Biochemist: The target is dynein light chain roadblock, from Bilateria.

Target sequence: MAEVEETLKRIQSQNGVQGIIIVNTEGIPIKTTLDNASTVQYAGLIHQLVMKARSTVRDIDPQNDLTFLRVRSKKNEIMIAPDKDYFLIVIQNPSD

Starting nanobody sequence: QVQLVESGGGLVQAGGSLRLSCAASGRNFSIDAMAWFRRAPGKEREFVAAIIWDDGSEYYTDSVKGRFTISRDHAKNTVSLQMNSLRPEDTAVYYCAAHRYSETTGEYRTSWGQGTRVTVSA

Co-folded model of the target and the binder:
């Protein structure tokens, strides 16, 4: 957890970061910089999205695995880094 | 290696209350968070509430906020869910989950209970 805390602190200090959420592989919120409602909403929806993306990558090539997912929308960009034990979710301003 | 045992489910009328409990047992483990999920007939399992073991931070899905309260007992490795103002749509099997660290494998794992049935009648 100390390593996760240091990473979260470093990313939070970057310009344009709106929030950061750490969830475990089952979608349980572990750590967040957002309010309760936003944390639960993002954690649940992103977990479903990541599971589908991971299965798609594996269905195309069973020896492959998802390492990064980026979702850019009109109002923000959501970056998702799956790890062995958790997902790191970063919400940031859209940028070129 | 770690067993989770839920209790406290049953049949209750709308507006009533139930208290669910889940105890974790085993050796050489530590708990980082515990949570409740539920599955209604024909639906996927959904998140209900979670509590972070160290700092006590609580998370609730919107539909239960203000009605359900999650709590922990550090000494007994027990999480509870107090469910007030129950509604028929709360009818589901409720599952306890624990996000834990295994000292034996050096890995984080999620352990699940077998579930306890809650039925809320109109």
């Amino acid at each position: 957890m100390a390593e996760v805390e240091e990473t979260l602190k470093r990313i939070q200090s970057q310009n344009g970061v709106q929030g950061i959420i750490i969830v475990n592989t089952e979608g349980i919120p572990i750590k967040t910089t957002l309010d309760n409602a936003s944390t639960v909403q993002y954690a649940g929806l992103i977990h479903q999205l990541v599971m589908k993306a991971r299965s798609t990558v594996r269905d195309i090539d069973p020896q492959n695995d998802l390492t990064f997912l980026r979702v850019r929308s009109k109002k923000n960009e959501i970056m998702i880094a799956p790890d062995k034990d958790y997902f790191l979710i970063v919400i940031q301003n859209p940028s070129d | 290696q770690v067993q989770l045992v839920e209790s406290g489910g049953g049949l209750v009328q709308a507006g009533g209350s139930l208290r669910l409990s889940c105890a974790a047992s085993g050796r050489n483990f530590s708990i980082d968070a515990m949570a409740w999920f539920r599955r209604a007939p024909g639906k996927e399992r959904e998140f209900v509430a979670a509590i972070i073991w160290d700092d006590g931070s609580e998370y609730y899905t919107d539909s239960v906020k203000g009605r359900f309260t999650i709590s922990r007992d550090h000494a007994k490795n027990t999480v509870s869910l107090q469910m007030n103002s129950l509604r028929p749509e709360d009818t589901a099997v409720y599952y306890c989950a624990a996000h834990r660290y295994s000292e034996t494998t050096g890995e984080y794992r999620t352990s699940w209970g077998q579930g306890t049935r809650v039925t809320v009648s109109a």

All structures and effects on binding discussed here are computed, and none has been checked by experiment.

What happens in the first trial, with Asp32Val in the binder's CDR1 and Ser57Val in CDR2, numbering sequentially along the chain?

Structural biologist: The pair ranks far higher and becomes the running best. Asp32 has no stable partner, whereas Val32 rests against the target's Met1, a plausible hydrophobic match. Position 57 makes no lasting contact either way. The binder's His99 also gains a hydrogen bond to target Tyr86, and both His99 and binder Tyr108 now pack against that residue, so some benefit may be indirect. Neither substitution can be credited alone.

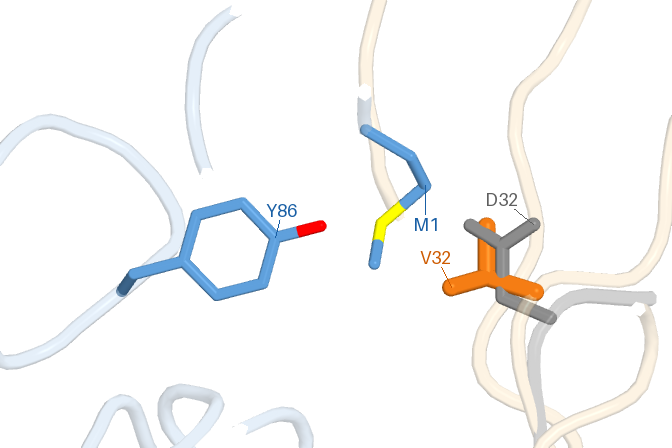
Asp32Val with target Met1 and Tyr86, showing the old side chain in gray, the new in orange and target residues in blue. Dashes in these pictures mark polar contacts in a single prediction; the discussion ignores those that don't recur across predictions.

Biochemist: With both valines in place, what about Val32Trp plus His99Phe in CDR3?

Structural biologist: The predicted effect is strongly negative, and no reliable pose emerges. In the running best, His99 hydrogen-bonds to the target's Asn24 and Tyr86 while packing against both and Ile30. Phenylalanine keeps a ring but cannot form those bonds, and tryptophan may be too bulky beside target Met1.

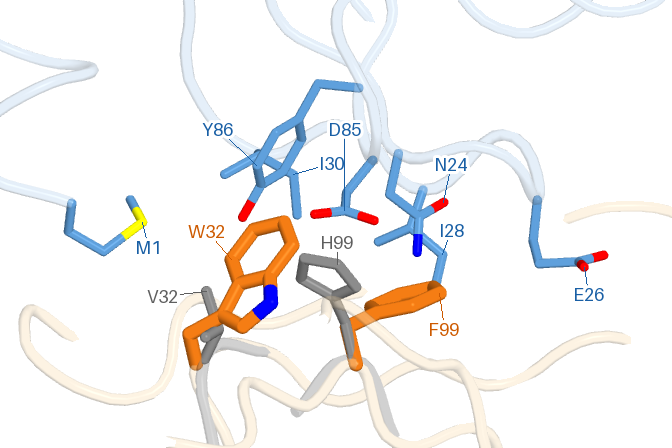
His99Phe and Val32Trp laid onto the earlier pose, with target Met1, Asn24, Ile30 and Tyr86.

Biochemist: And His99Ile with Tyr108Arg, both in CDR3?

Structural biologist: That ranks far lower, and the binder cannot be placed with confidence. Isoleucine has none of histidine's hydrogen-bonding nitrogens, while arginine replaces the aromatic ring lying against the target's Asp85 and Tyr86. Either loss could contribute.

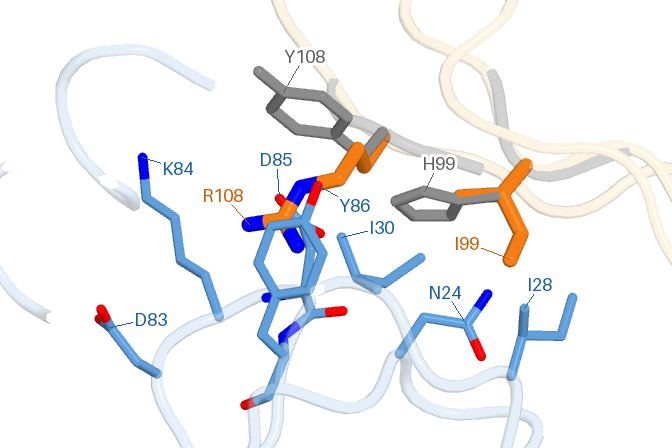
His99Ile and Tyr108Arg on the earlier pose, with target Asn24, Ile30, Asp85 and Tyr86.

Biochemist: How do Ser102Asp and Glu107Arg fare in the same loop?

Structural biologist: They are expected to help, and both join the running best. Glu107 pairs with target Lys84 in the starting design but has no steady partner by this stage. Arg107 lies against target Asp85 and forms a salt bridge with it, and the binder's Tyr108 gains a backbone hydrogen bond to the same aspartate. Position 102 has no persistent contact before or after, so the charge reversal is the likelier cause, though it is not isolated.

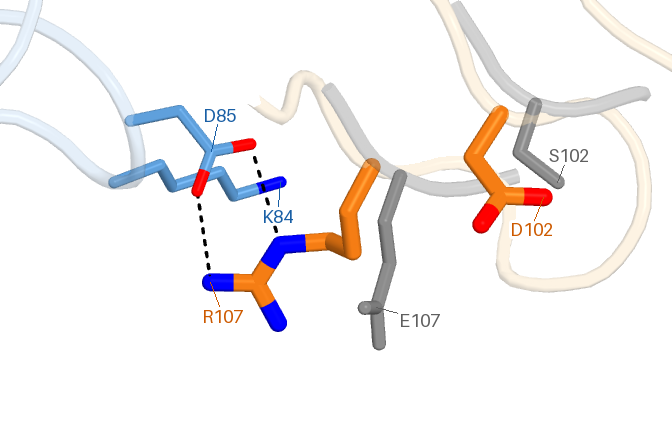
Glu107Arg and Ser102Asp, with target Lys84 and Asp85.

Biochemist: From that design, what do Ile52Val in CDR2 and Arg109Met in CDR3 do?

Structural biologist: The variant is inferior by the score. Ile52 packs against the target's Ile30, while the shorter valine only grazes that residue and Pro29. Neutral methionine gives up Arg109's salt bridge to target Asp85, and the binder's Arg107 stops packing there too. Both looser packing and the lost charge pair may matter.

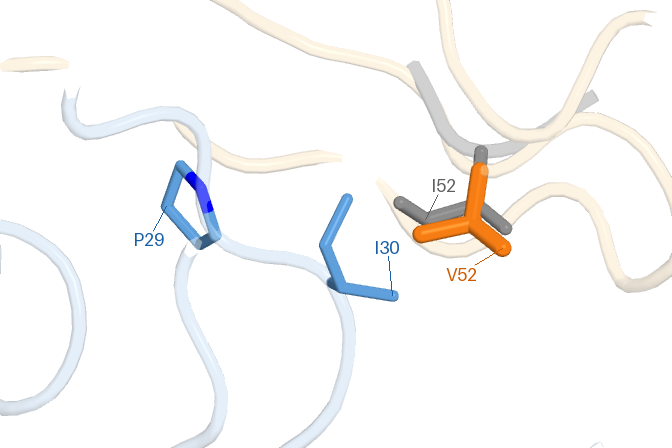
Ile52Val, with target Pro29 and Ile30.

Biochemist: What about Ala33Leu in CDR1 with Tyr59Leu in CDR2?

Structural biologist: They are predicted to be very damaging, leaving no trustworthy pose. Tyr59 spreads across the target's Pro29, Thr32, Asn36, Thr39 and Val40, a surface that leucine probably cannot cover. Ala33 just brushes target Ile28 and Ile30, so a larger side chain might crowd them.

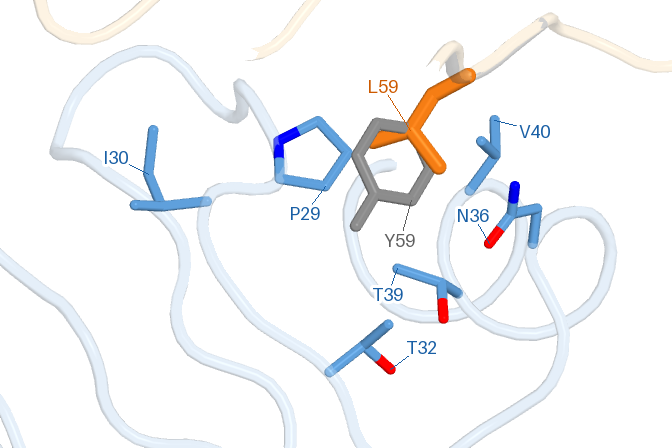
Tyr59Leu on the earlier pose, with target Pro29, Thr32, Asn36, Thr39 and Val40.

Biochemist: And the CDR3 pair Arg100Tyr and Glu103Arg?

Structural biologist: These are predicted to be tolerated, ranking about level, so the running best stays. Neither position holds a steady contact with the target before or after. The binder's Arg107 loses its packing against target Asp85, apparently at little net cost.

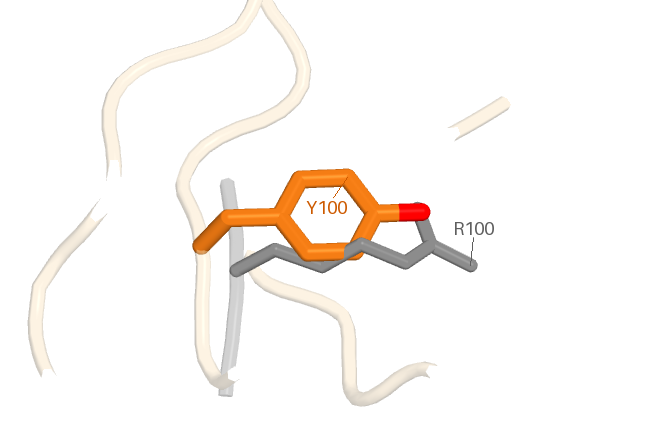
Arg100Tyr, with no target residue close enough to draw.

Biochemist: What comes of Ala97Arg and Arg107Pro, also in CDR3?

Structural biologist: They are expected to hurt badly, and the binding geometry becomes uncertain. Ala97 sits at the edge of contact with target Ile28, where a long, charged side chain may not fit. Proline cannot keep Arg107's salt bridge with target Asp85, and its rigid backbone could distort the loop.

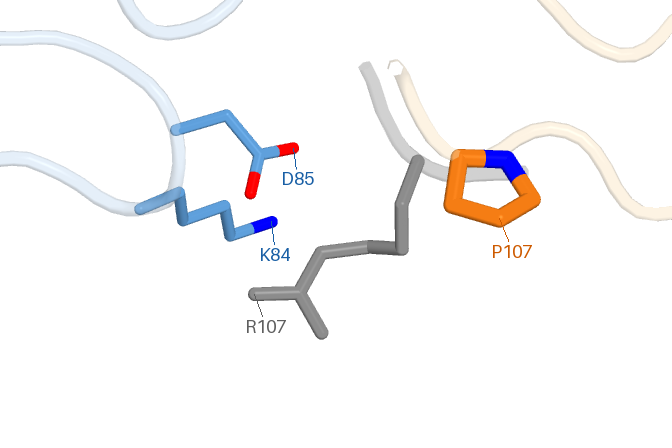
Arg107Pro on the earlier pose, with target Lys84 and Asp85.

Biochemist: How about Ala50Val in CDR2 together with Tyr108Ile?

Structural biologist: This trial ranks far lower, without a dependable pose. Tyr108 lies against the target's Asp85 and Tyr86, and a beta-branched isoleucine may be a poor replacement for its flat ring. Ala50 lightly touches target Ile28, and there may be little room for valine.

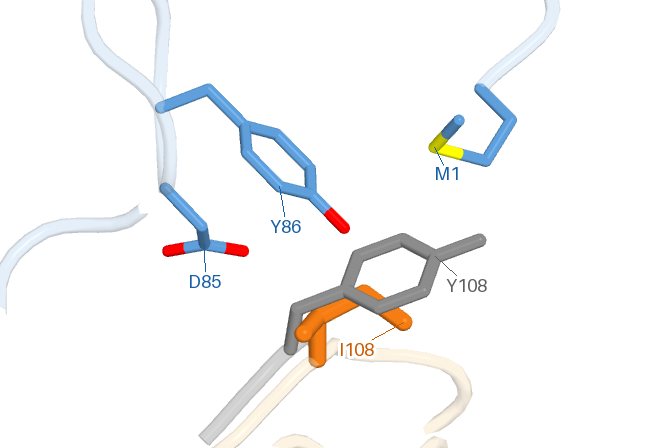
Tyr108Ile on the earlier pose, with target Met1, Asp85 and Tyr86.

Biochemist: And if Tyr108Ile comes with Ile52Val instead?

Structural biologist: The predicted effect is again strongly negative, with the pose unresolved. Valine trims the side chain that meets target Ile30, but its earlier pairing with Arg109Met keeps a pose and costs less. That points toward the isoleucine beside target Asp85 and Tyr86, although Tyr108Ile is not tested alone.

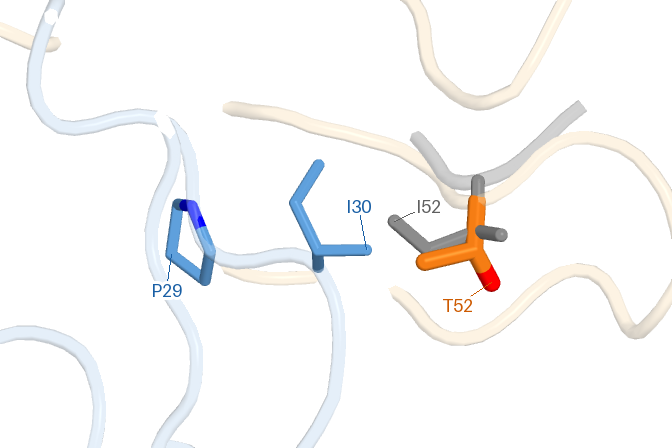
Ile52Thr, with target Pro29 and Ile30.

Biochemist: Between those two Tyr108Ile variants comes Ile52Thr with Arg107Gln. How does that trial compare with the running best?

Structural biologist: It is far inferior by the score. The smaller, more polar threonine only skims the target's Pro29 and Ile30. Glutamine loses the salt bridge and packing with target Asp85 and scarcely reaches Lys84. The binder's Val32 gains packing against target Ile30, which evidently does not compensate. None of these three variants is carried forward.

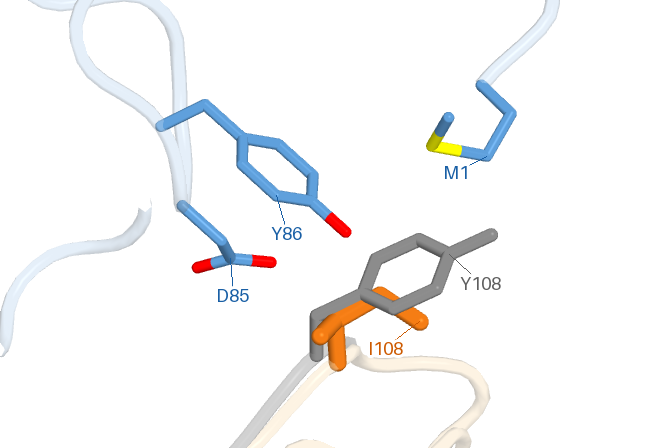
Tyr108Ile from its pairing with Ile52Val, on the earlier pose, with target Met1, Asp85 and Tyr86.

Biochemist: What happens with Ala97Trp and Arg107His?

Structural biologist: They are predicted to be highly damaging, and no convincing pose is found. Tryptophan adds considerable bulk near target Ile28, while histidine is shorter than arginine and mostly neutral, making it a poorer partner for target Asp85. Positions 97 and 107 again change together, so their effects cannot be separated.

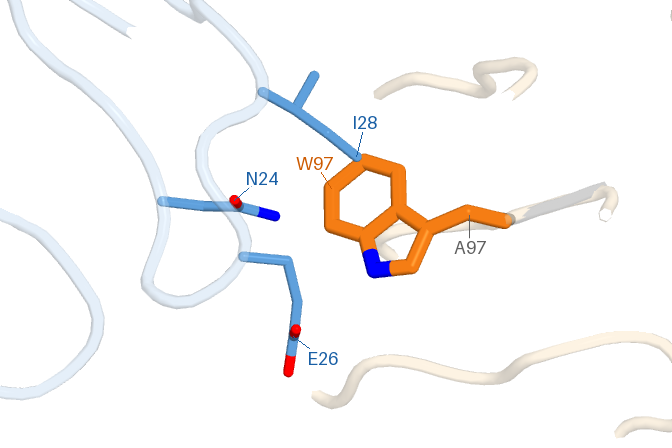
Ala97Trp on the earlier pose, with target Asn24, Glu26 and Ile28.

Biochemist: And Tyr59Phe with Tyr108Arg?

Structural biologist: That pair ranks lower. Phenylalanine, lacking the hydroxyl, keeps most of Tyr59's contacts but loses target Asn36. Arg108 preserves the backbone hydrogen bond to target Asp85 and the packing against Asp85 and Tyr86, even adding a hydrogen bond to the latter, but binder Arg107 no longer packs against Asp85. Since Arg108 permits a pose here, His99Ile looks like the larger problem in their earlier pairing.

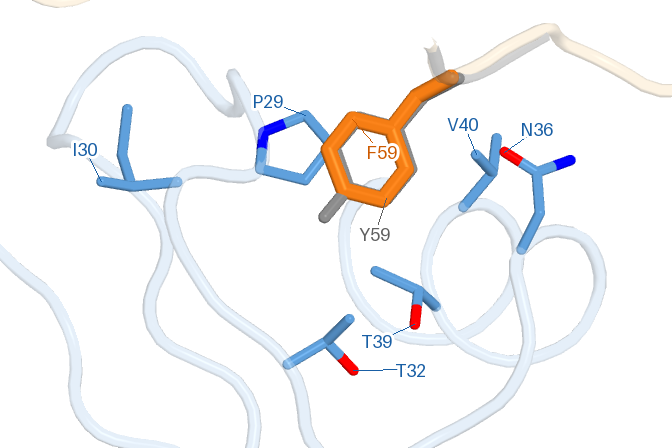
Tyr59Phe, with target Pro29, Thr32, Asn36, Thr39 and Val40.

Biochemist: What do Val32Ala and Ile52Gly do?

Structural biologist: They are expected to hurt a great deal, and the binder shifts on the target. Val32, which only grazes target Ile30 in the running best, becomes an alanine with a backbone hydrogen bond to target Asn36. Gly52 loses the packing against Ile30 and merely brushes target Ala37. Binder Tyr59 leaves target Thr32, while binder His99 loses its packing against Asn24 and its hydrogen bond to Tyr86. These hydrophobic side chains may therefore help hold the binder in register.

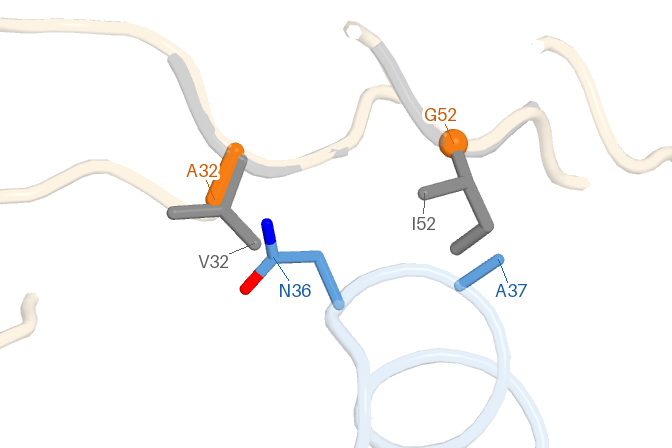
Ile52Gly and Val32Ala, with the old binder laid onto the new pose beside target Asn36 and Ala37.

Biochemist: How about Ser30Thr in CDR1 and Gly106Arg in CDR3?

Structural biologist: The predicted effect is roughly neutral, and neither is carried forward. Old and new residues alike lack lasting contact with the target, which fits the unchanged ranking.

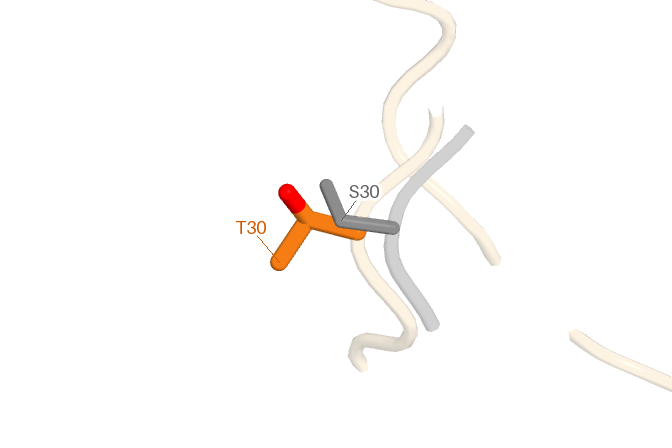
Ser30Thr, with no target residue near enough to show.

Biochemist: What about Ala35Pro in CDR1 with Tyr59Gln?

Structural biologist: The variant ranks far lower and has no reliable placement. Ala35 nestles against target Ile28, and proline, lacking a backbone amide hydrogen, may disturb the binder's local fold. Glutamine removes the aromatic face that covers the target around Pro29 and Val40.

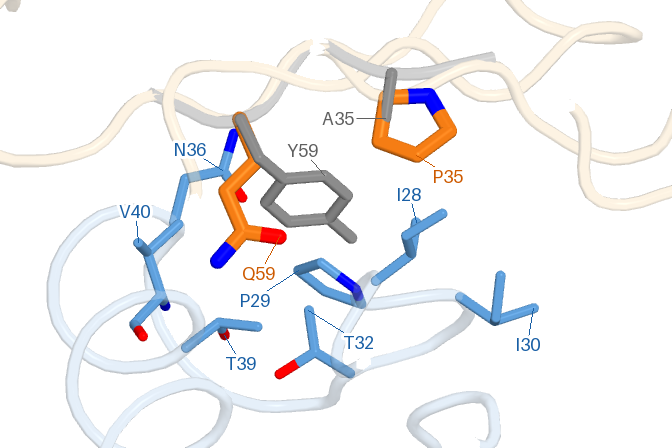
Tyr59Gln and Ala35Pro on the earlier pose, with target Ile28, Pro29, Asn36 and Val40.

Biochemist: And Ile52Asn with Tyr108Trp?

Structural biologist: The predicted effect is negative. Asparagine exchanges hydrophobic packing against target Ile30 for a hydrogen bond to its backbone. Tryptophan retains tyrosine's contacts with target Asp85 and Tyr86, and binder Arg107 gains packing against target Lys84. The lost isoleucine packing is the more visible explanation, but tryptophan's bulk could also carry a cost.

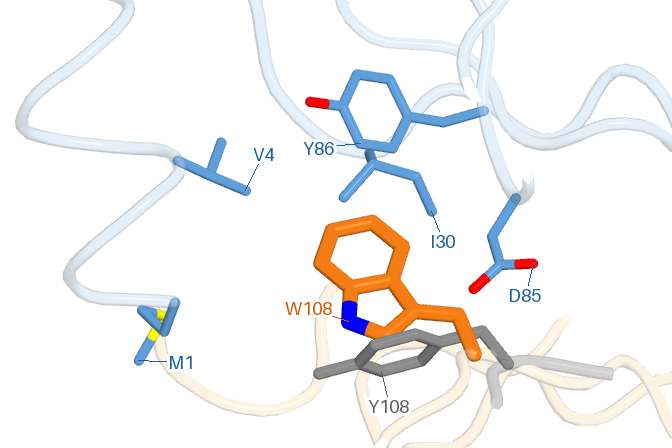
Tyr108Trp, with target Met1, Val4, Ile30, Asp85 and Tyr86.

Biochemist: Which design ranks highest overall?

Structural biologist: The one from the fourth trial, carrying Asp32Val, Ser57Val, Ser102Asp and Glu107Arg. It ranks far above the start, and its interface is predicted with confidence.

Final sequence: QVQLVESGGGLVQAGGSLRLSCAASGRNFSIVAMAWFRRAPGKEREFVAAIIWDDGVEYYTDSVKGRFTISRDHAKNTVSLQMNSLRPEDTAVYYCAAHRYDETTGRYRTSWGQGTRVTVSA

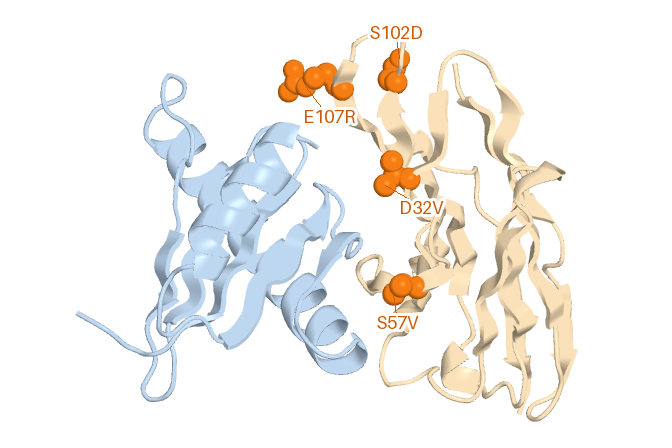
The whole final complex, with the target pale blue, the binder pale orange and side chains that differ from the start as orange spheres.

Biochemist: So what does this target want from a binder?

Structural biologist: The predictions favor hydrophobic cover for the target's Ile28, Pro29 and Ile30, supplied by the binder's Ala35, Phe37, Phe47 and Ile52. Binder Tyr59 extends that cover onto the helix bearing Asn36, Thr39 and Val40. They also favor histidine at binder position 99, hydrogen-bonding to target Asn24 and Tyr86, and tyrosine at 108, flanked by arginines at 107 and 109 that pair with target Asp85. The binder's Arg45, Thr110 and Trp112 meet target Glu26, though no trial varies them.

Because substitutions come in pairs, the rules for single positions are inferences. The rankings argue against enlarging the binder's alanines at 33, 50 and 97, shortening Ile52 or making it polar, replacing His99 with a nonpolar residue, or losing the ring at 59. They likewise disfavor isoleucine at 108, proline at 35 or 107, and removing the positive charges that face target Asp85.